# Editing a nanobody against Immunity protein 53

Our target was Immunity protein 53 of a polymorphic toxin system: MWTPISLTELKEWISRGESKLDDEPLNFWNLIKIAPQKWKEKEYGDEGGGFWVVAVFGNTVVFYNDIEDGFNTSPYTAYGQISEYASEQAELDWIVERLYNSLKRNAQL

We started from this nanobody, numbered sequentially along its chain: QVQLQESGGGLVQPGGSLRLSCAASGTDFSLSRMGWYRQAPGKERELVASIGIRGYTKYAESVEGRFTISRDNVKNTLYLQMNSLKPEDTAMYYCRDERTGSWGQGTQVTVSS

Every structure and outcome here came from computation, and none was measured by experiment.

## 1. Position 99

With tryptophan in place of the binder's Arg99, predicted affinity decreased sharply. This CDR3 arginine had rested against the target's Gln89 and made a backbone hydrogen bond to it, despite the like charge of the target's Arg16 nearby. The variant could not be placed reliably, so we had no new contacts to inspect.

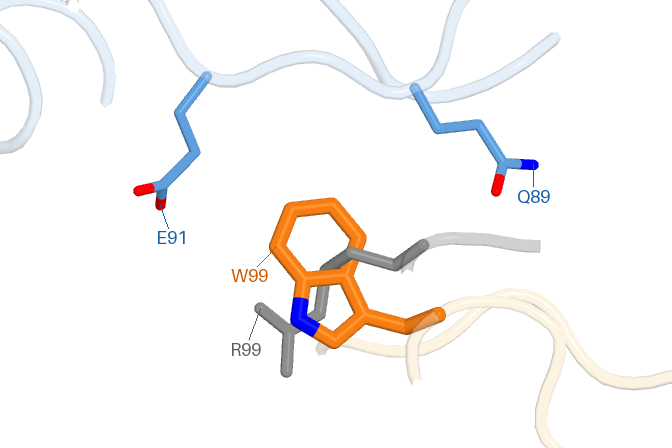
Tryptophan in place of Arg99 near target Gln89 and Glu91, with the old side chain gray, the new one orange and target residues blue. These views use one predicted model apiece and draw its polar contacts as dashes; a bond that most other predictions lack is treated as absent in the text.

## 2. Position 33

In silico, tyrosine in place of the binder's Arg33 left affinity far below the incumbent's, still our starting design. In CDR1, the arginine had lain against the target's Glu68 in a salt bridge, with a backbone hydrogen bond to Gln89. No dependable binding mode emerged, perhaps because tyrosine cannot supply that positive charge.

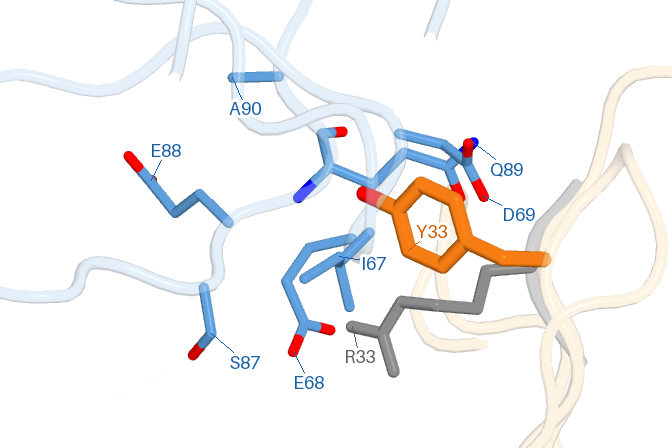
Tyrosine in place of Arg33, laid onto the earlier pose near target Glu68 and Gln89.

## 3. Positions 55 and 99

Here's my read on phenylalanine in place of the binder's Gly55 and glycine in place of Arg99: probably a large loss in predicted affinity. Gly55, in CDR2, had only grazed the target's Trp2, while glycine at 99 left no side chain to meet Gln89. The complex was too uncertain to interpret, and either edit could have been responsible.

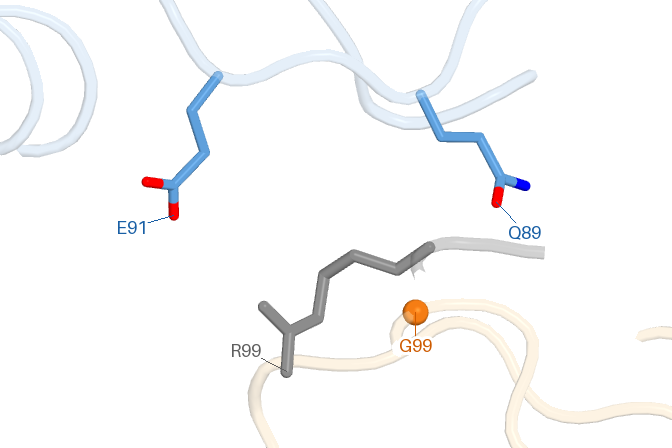
Glycine in place of Arg99 near target Gln89 and Glu91.

## 4. Positions 52 and 99

With threonine in place of the binder's Gly52 and tryptophan in place of Arg99, modelled affinity fell steeply. Gly52 had just brushed the target's Asp69, and this candidate had no trustworthy placement. The tryptophan had already been costly alone, so we learned only that threonine did not rescue it.

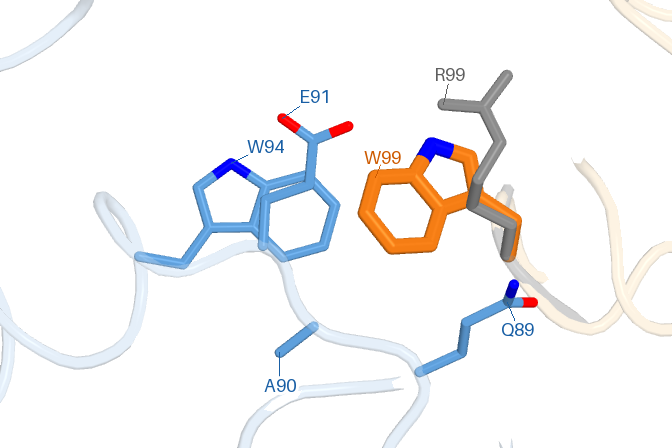
Tryptophan in place of Arg99, laid onto the earlier pose near target Gln89, Glu91 and Trp94.

## 5. Positions 54 and 99

In silico, lysine in place of both Arg54 and Arg99 of the binder brought a steep decline in affinity from the incumbent. Arg54, in CDR2, had hydrogen-bonded to the target's Thr3 and the backbone of Thr3 and Pro4, leaned on Ile5 and formed a salt bridge with Glu9. Lysine keeps the charge but lacks arginine's broad hydrogen-bonding tip. That may have mattered, though paired edits and an unsettled structure left the cause open.

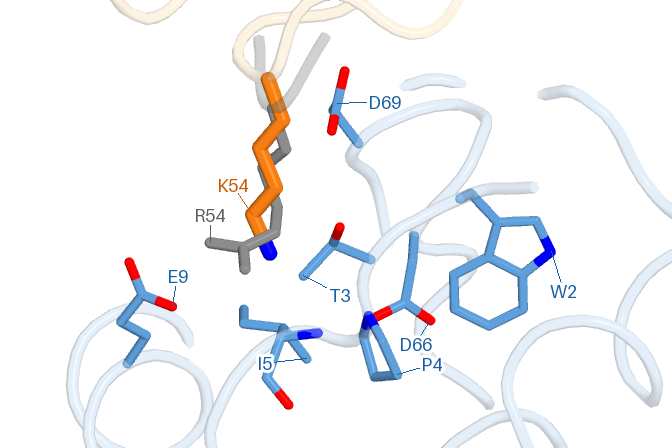
Lysine in place of Arg54 near target Thr3, Pro4, Ile5 and Glu9.

## 6. Positions 54 and 98

My read on glycine in place of the binder's Arg54 and aspartate in place of Glu98 was a probable large drop in predicted affinity. Glu98, in CDR3, had hardly reached the target's Gln89, whereas glycine removed the whole side chain serving Thr3 through Glu9. I suspected position 54, but neither edit was isolated and no reliable complex emerged.

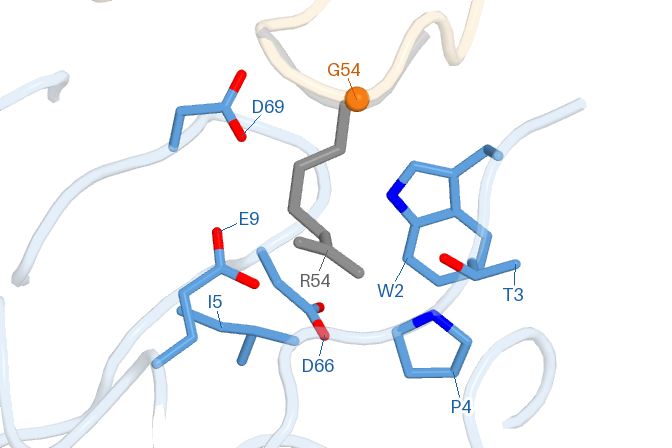
Glycine in place of Arg54, laid onto the earlier pose near target Thr3, Pro4, Ile5 and Glu9.

## 7. Positions 53 and 56

With proline in place of the binder's Ile53 and arginine in place of Tyr56, expected affinity decreased greatly. Both sat in CDR2. Ile53 had pressed against the target's Trp13 and Asp69, with a backbone hydrogen bond to the latter. Tyr56 had nestled among the target's Trp2, Glu47 and Ile67, hydrogen-bonding to Glu47. Proline has no backbone hydrogen to donate and arginine no aromatic ring, so either might explain why the variant found no convincing fit.

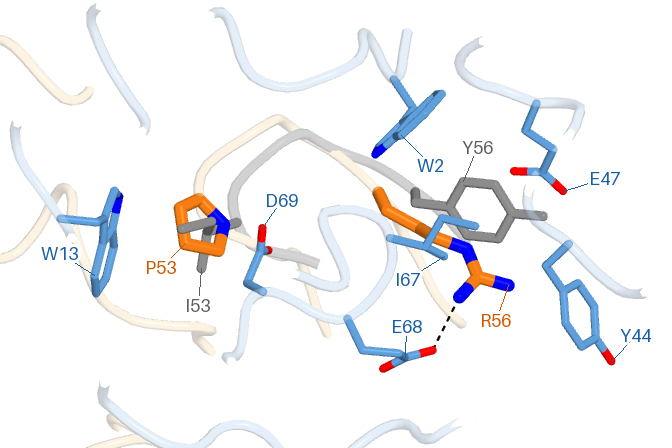
Arginine in place of Tyr56 and proline in place of Ile53 near target Trp2, Trp13, Glu47, Ile67 and Asp69.

## 8. Position 57

In silico, isoleucine in place of the binder's Thr57 improved affinity over the incumbent. Neither residue at this CDR2 position kept steady contact with the target, so contacts did not explain the gain. An indirect effect on the loop was conceivable. This candidate became the incumbent, and Ile57 was carried forward.

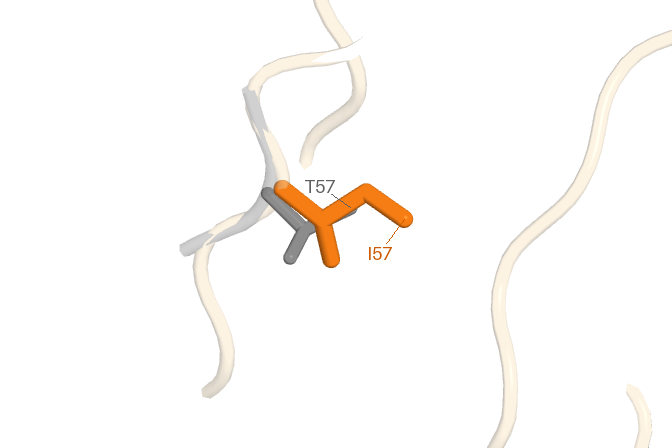
Isoleucine in place of Thr57, with no target residue close enough to draw.

## 9. Positions 55 and 98

Here's my read on leucine in place of the binder's Gly55 and alanine in place of Glu98: probably a gain in predicted affinity. Before and after, position 55 only skimmed the target's Trp2, and position 98 its Gln89. Shedding a negative charge might have suited this acidic surface, but contacts offered no explanation and neither edit could take sole credit. Both joined Ile57 in the new incumbent.

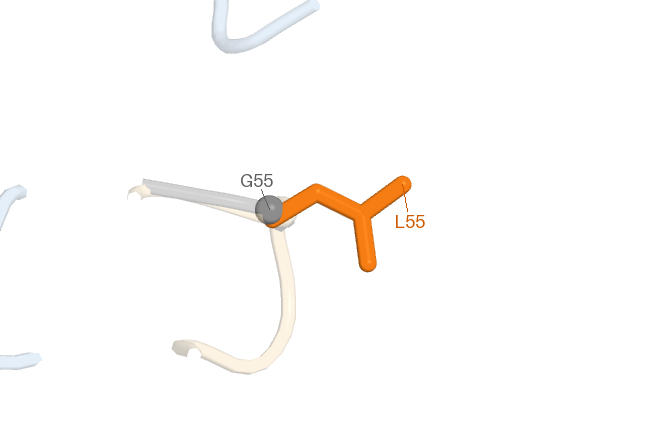
Leucine in place of Gly55, with no target residue close enough to draw.

## 10. Position 56

With asparagine in place of the binder's Tyr56, computed affinity decreased sharply. The incumbent's tyrosine had contacted the target's Trp2, Tyr44, Glu47 and Ile67. Asparagine kept Trp2, touched Thr3 and hydrogen-bonded to the backbone of Thr3 and Asp66, but gave up the rest, including the bond to Glu47. The binder's Lys58 also traded target Tyr44 for Ile67. Apparently, new hydrogen bonds could not make up for a ring that spanned this patch.

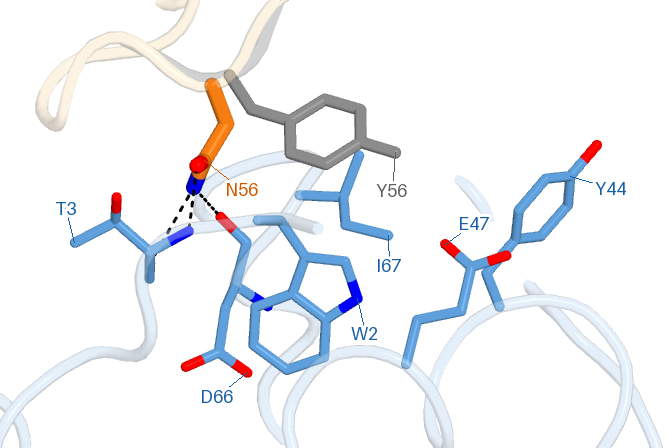
Asparagine in place of Tyr56 near target Trp2, Thr3, Tyr44, Glu47, Asp66 and Ile67.

## 11. Position 53

In silico, leucine in place of the binder's Ile53 put affinity far below the incumbent's. Leucine retained the contacts with target Trp13 and Asp69, backbone hydrogen bond included. Elsewhere, though, the binder's Arg33 lost hydrogen bonds that it made in the incumbent to the backbone of target Glu68 and Ser87. I inferred that moving the side chain's branch point had subtly shifted the fit.

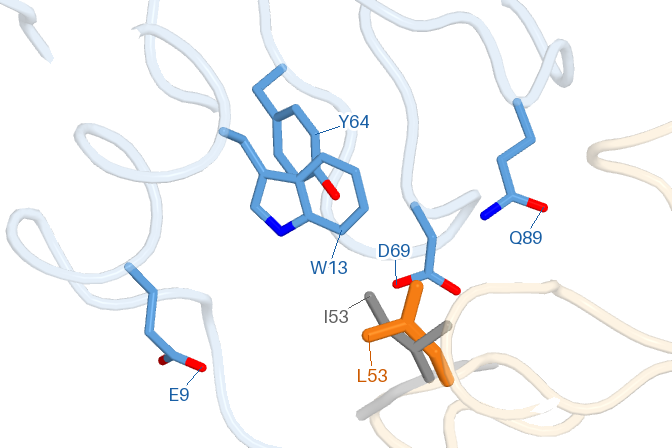
Leucine in place of Ile53 near target Trp13 and Asp69.

## 12. Position 56

My read on valine in place of the binder's Tyr56 was a probable large loss in predicted affinity. Of the tyrosine's target partners, valine kept only Ile67. The binder's Arg54 also lost its salt bridge with target Glu9, and Lys58 its contact with target Tyr44. Like asparagine, valine seemed too short for this site, and hydrophobicity alone did not suffice.

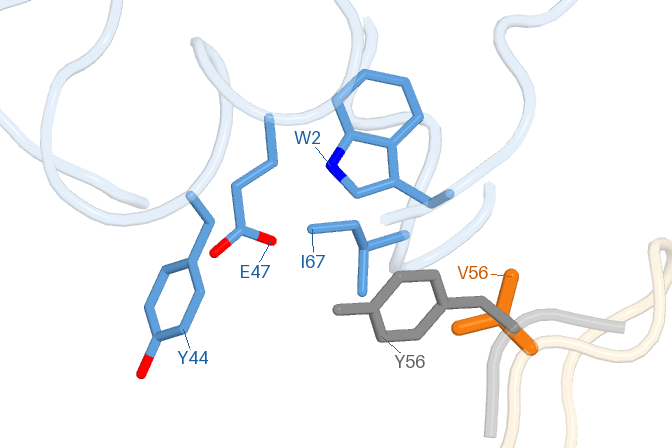
Valine in place of Tyr56 near target Trp2, Tyr44, Glu47 and Ile67.

## 13. Position 32

With histidine in place of the binder's Ser32, predicted affinity dropped steeply. Both residues at this CDR1 position made only glancing contact with the target's Gln89. However, the binder's Ile53 lost its contact with target Trp13, while Lys58 gained a hydrogen bond to target Tyr85. The bulkier ring may have disturbed the neighbouring loop at the cost of that hydrophobic contact.

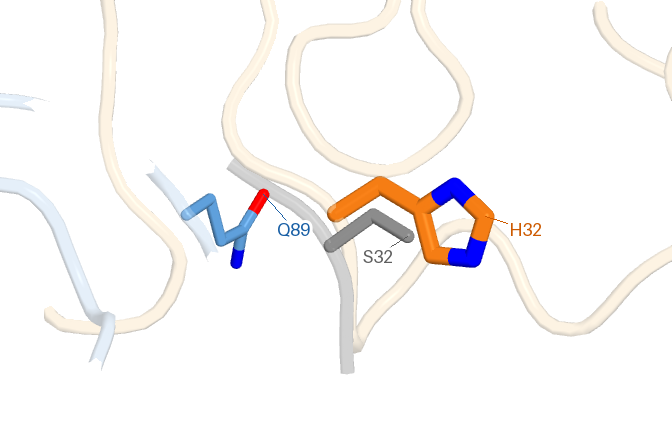
Histidine in place of Ser32 near target Gln89.

## 14. Positions 54 and 56

In silico, methionine in place of both Arg54 and Tyr56 of the binder produced a large decline in affinity from the incumbent. Methionine offers length, but neither the charge that had met target Glu9 nor the hydroxyl suited to target Glu47. The variant's position on the target was uncertain, and the two effects could not be separated.

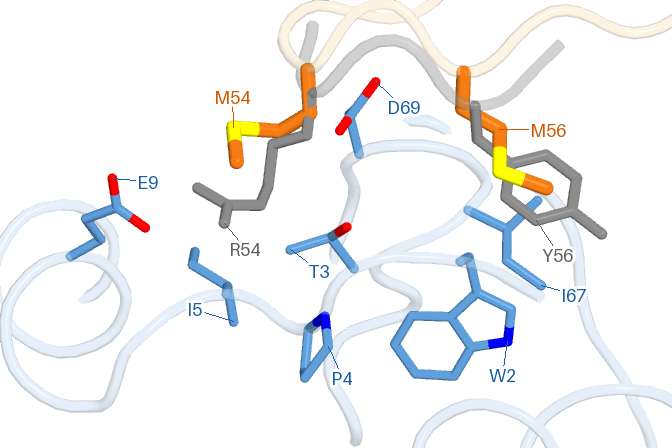
Methionine in place of Arg54 and Tyr56 near target Trp2, Thr3, Glu9 and Ile67.

## 15. Positions 33 and 98

Here's my read on leucine in place of the binder's Arg33 and tyrosine in place of Ala98: probably a large loss in predicted affinity. Leucine could supply neither the salt bridge to target Glu68 nor side-chain hydrogen bonds, while tyrosine added bulk where alanine had scarcely met target Gln89. No credible complex emerged. Losing Arg33 fitted our earlier result there, though both edits could have contributed.

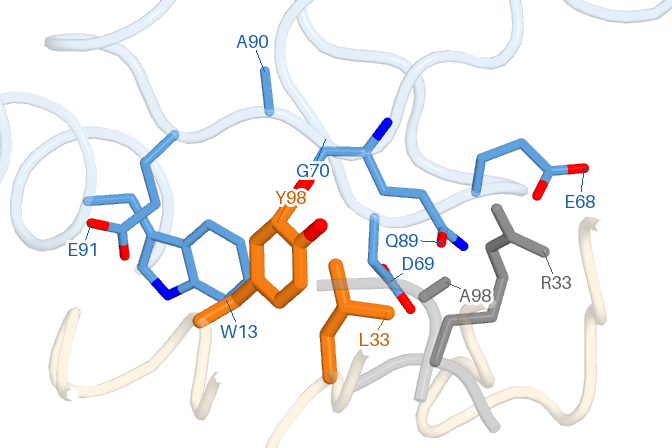
Leucine in place of Arg33 and tyrosine in place of Ala98 near target Glu68, Asp69 and Gln89.

## 16. Position 99

With glutamate in place of the binder's Arg99, modelled affinity decreased greatly. Reversing the charge might have suited the target's Arg16, but in the incumbent Arg99 also formed a salt bridge with target Glu91. The variant could not be positioned reliably. Together with the tryptophan result, this suggested that arginine's contacts with Gln89 and Glu91 outweighed the nearby repulsion.

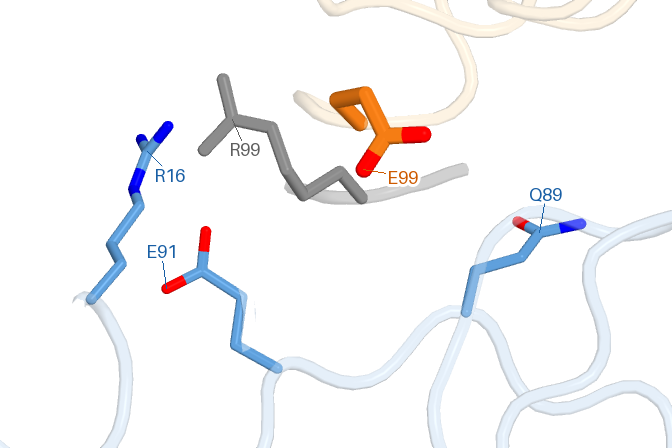
Glutamate in place of Arg99 near target Arg16, Gln89 and Glu91.

## What the predictions favored

The best design overall was candidate 9, with isoleucine in place of Thr57, leucine in place of Gly55 and alanine in place of Glu98. Its predicted affinity was far above the starting design's, and its interface was modelled with confidence.

Here is its sequence: QVQLQESGGGLVQPGGSLRLSCAASGTDFSLSRMGWYRQAPGKERELVASIGIRLYIKYAESVEGRFTISRDNVKNTLYLQMNSLKPEDTAMYYCRDARTGSWGQGTQVTVSS

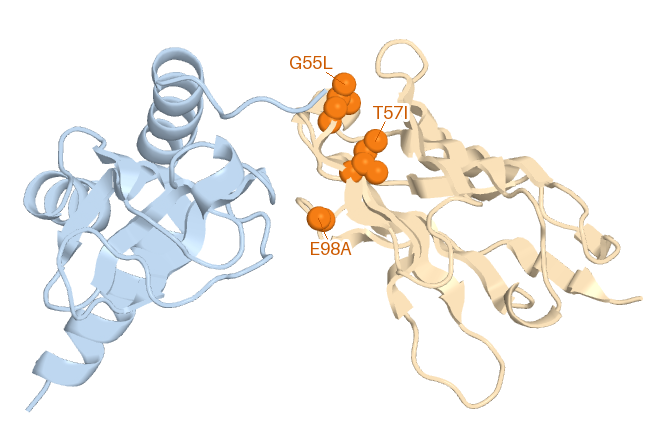
The final complex, with the target pale blue, the binder pale orange and side chains that differ from the start as orange spheres.

The predictions favored positive side chains facing this target's glutamates: the binder's Arg33 and Lys58 at Glu68, Arg54 at Glu9, and Arg99 at Glu91. They favored a large aromatic with a hydroxyl at binder position 56, spanning target Trp2, Tyr44, Glu47 and Ile67, and isoleucine at 53 against target Trp13 and Asp69. The binder's Leu31 also met Trp13, and the backbones of 31, 33 and 99 held target Gln89. Leu31 and Lys58 were never varied, and Arg54 only alongside other edits.

The predictions argued against replacing those arginines, shrinking Tyr56, putting histidine at 32 or even swapping Ile53 for leucine. They favored keeping that core intact and editing its margins, where the gains came from aliphatic side chains at binder position 57 and at 55 and 98 together.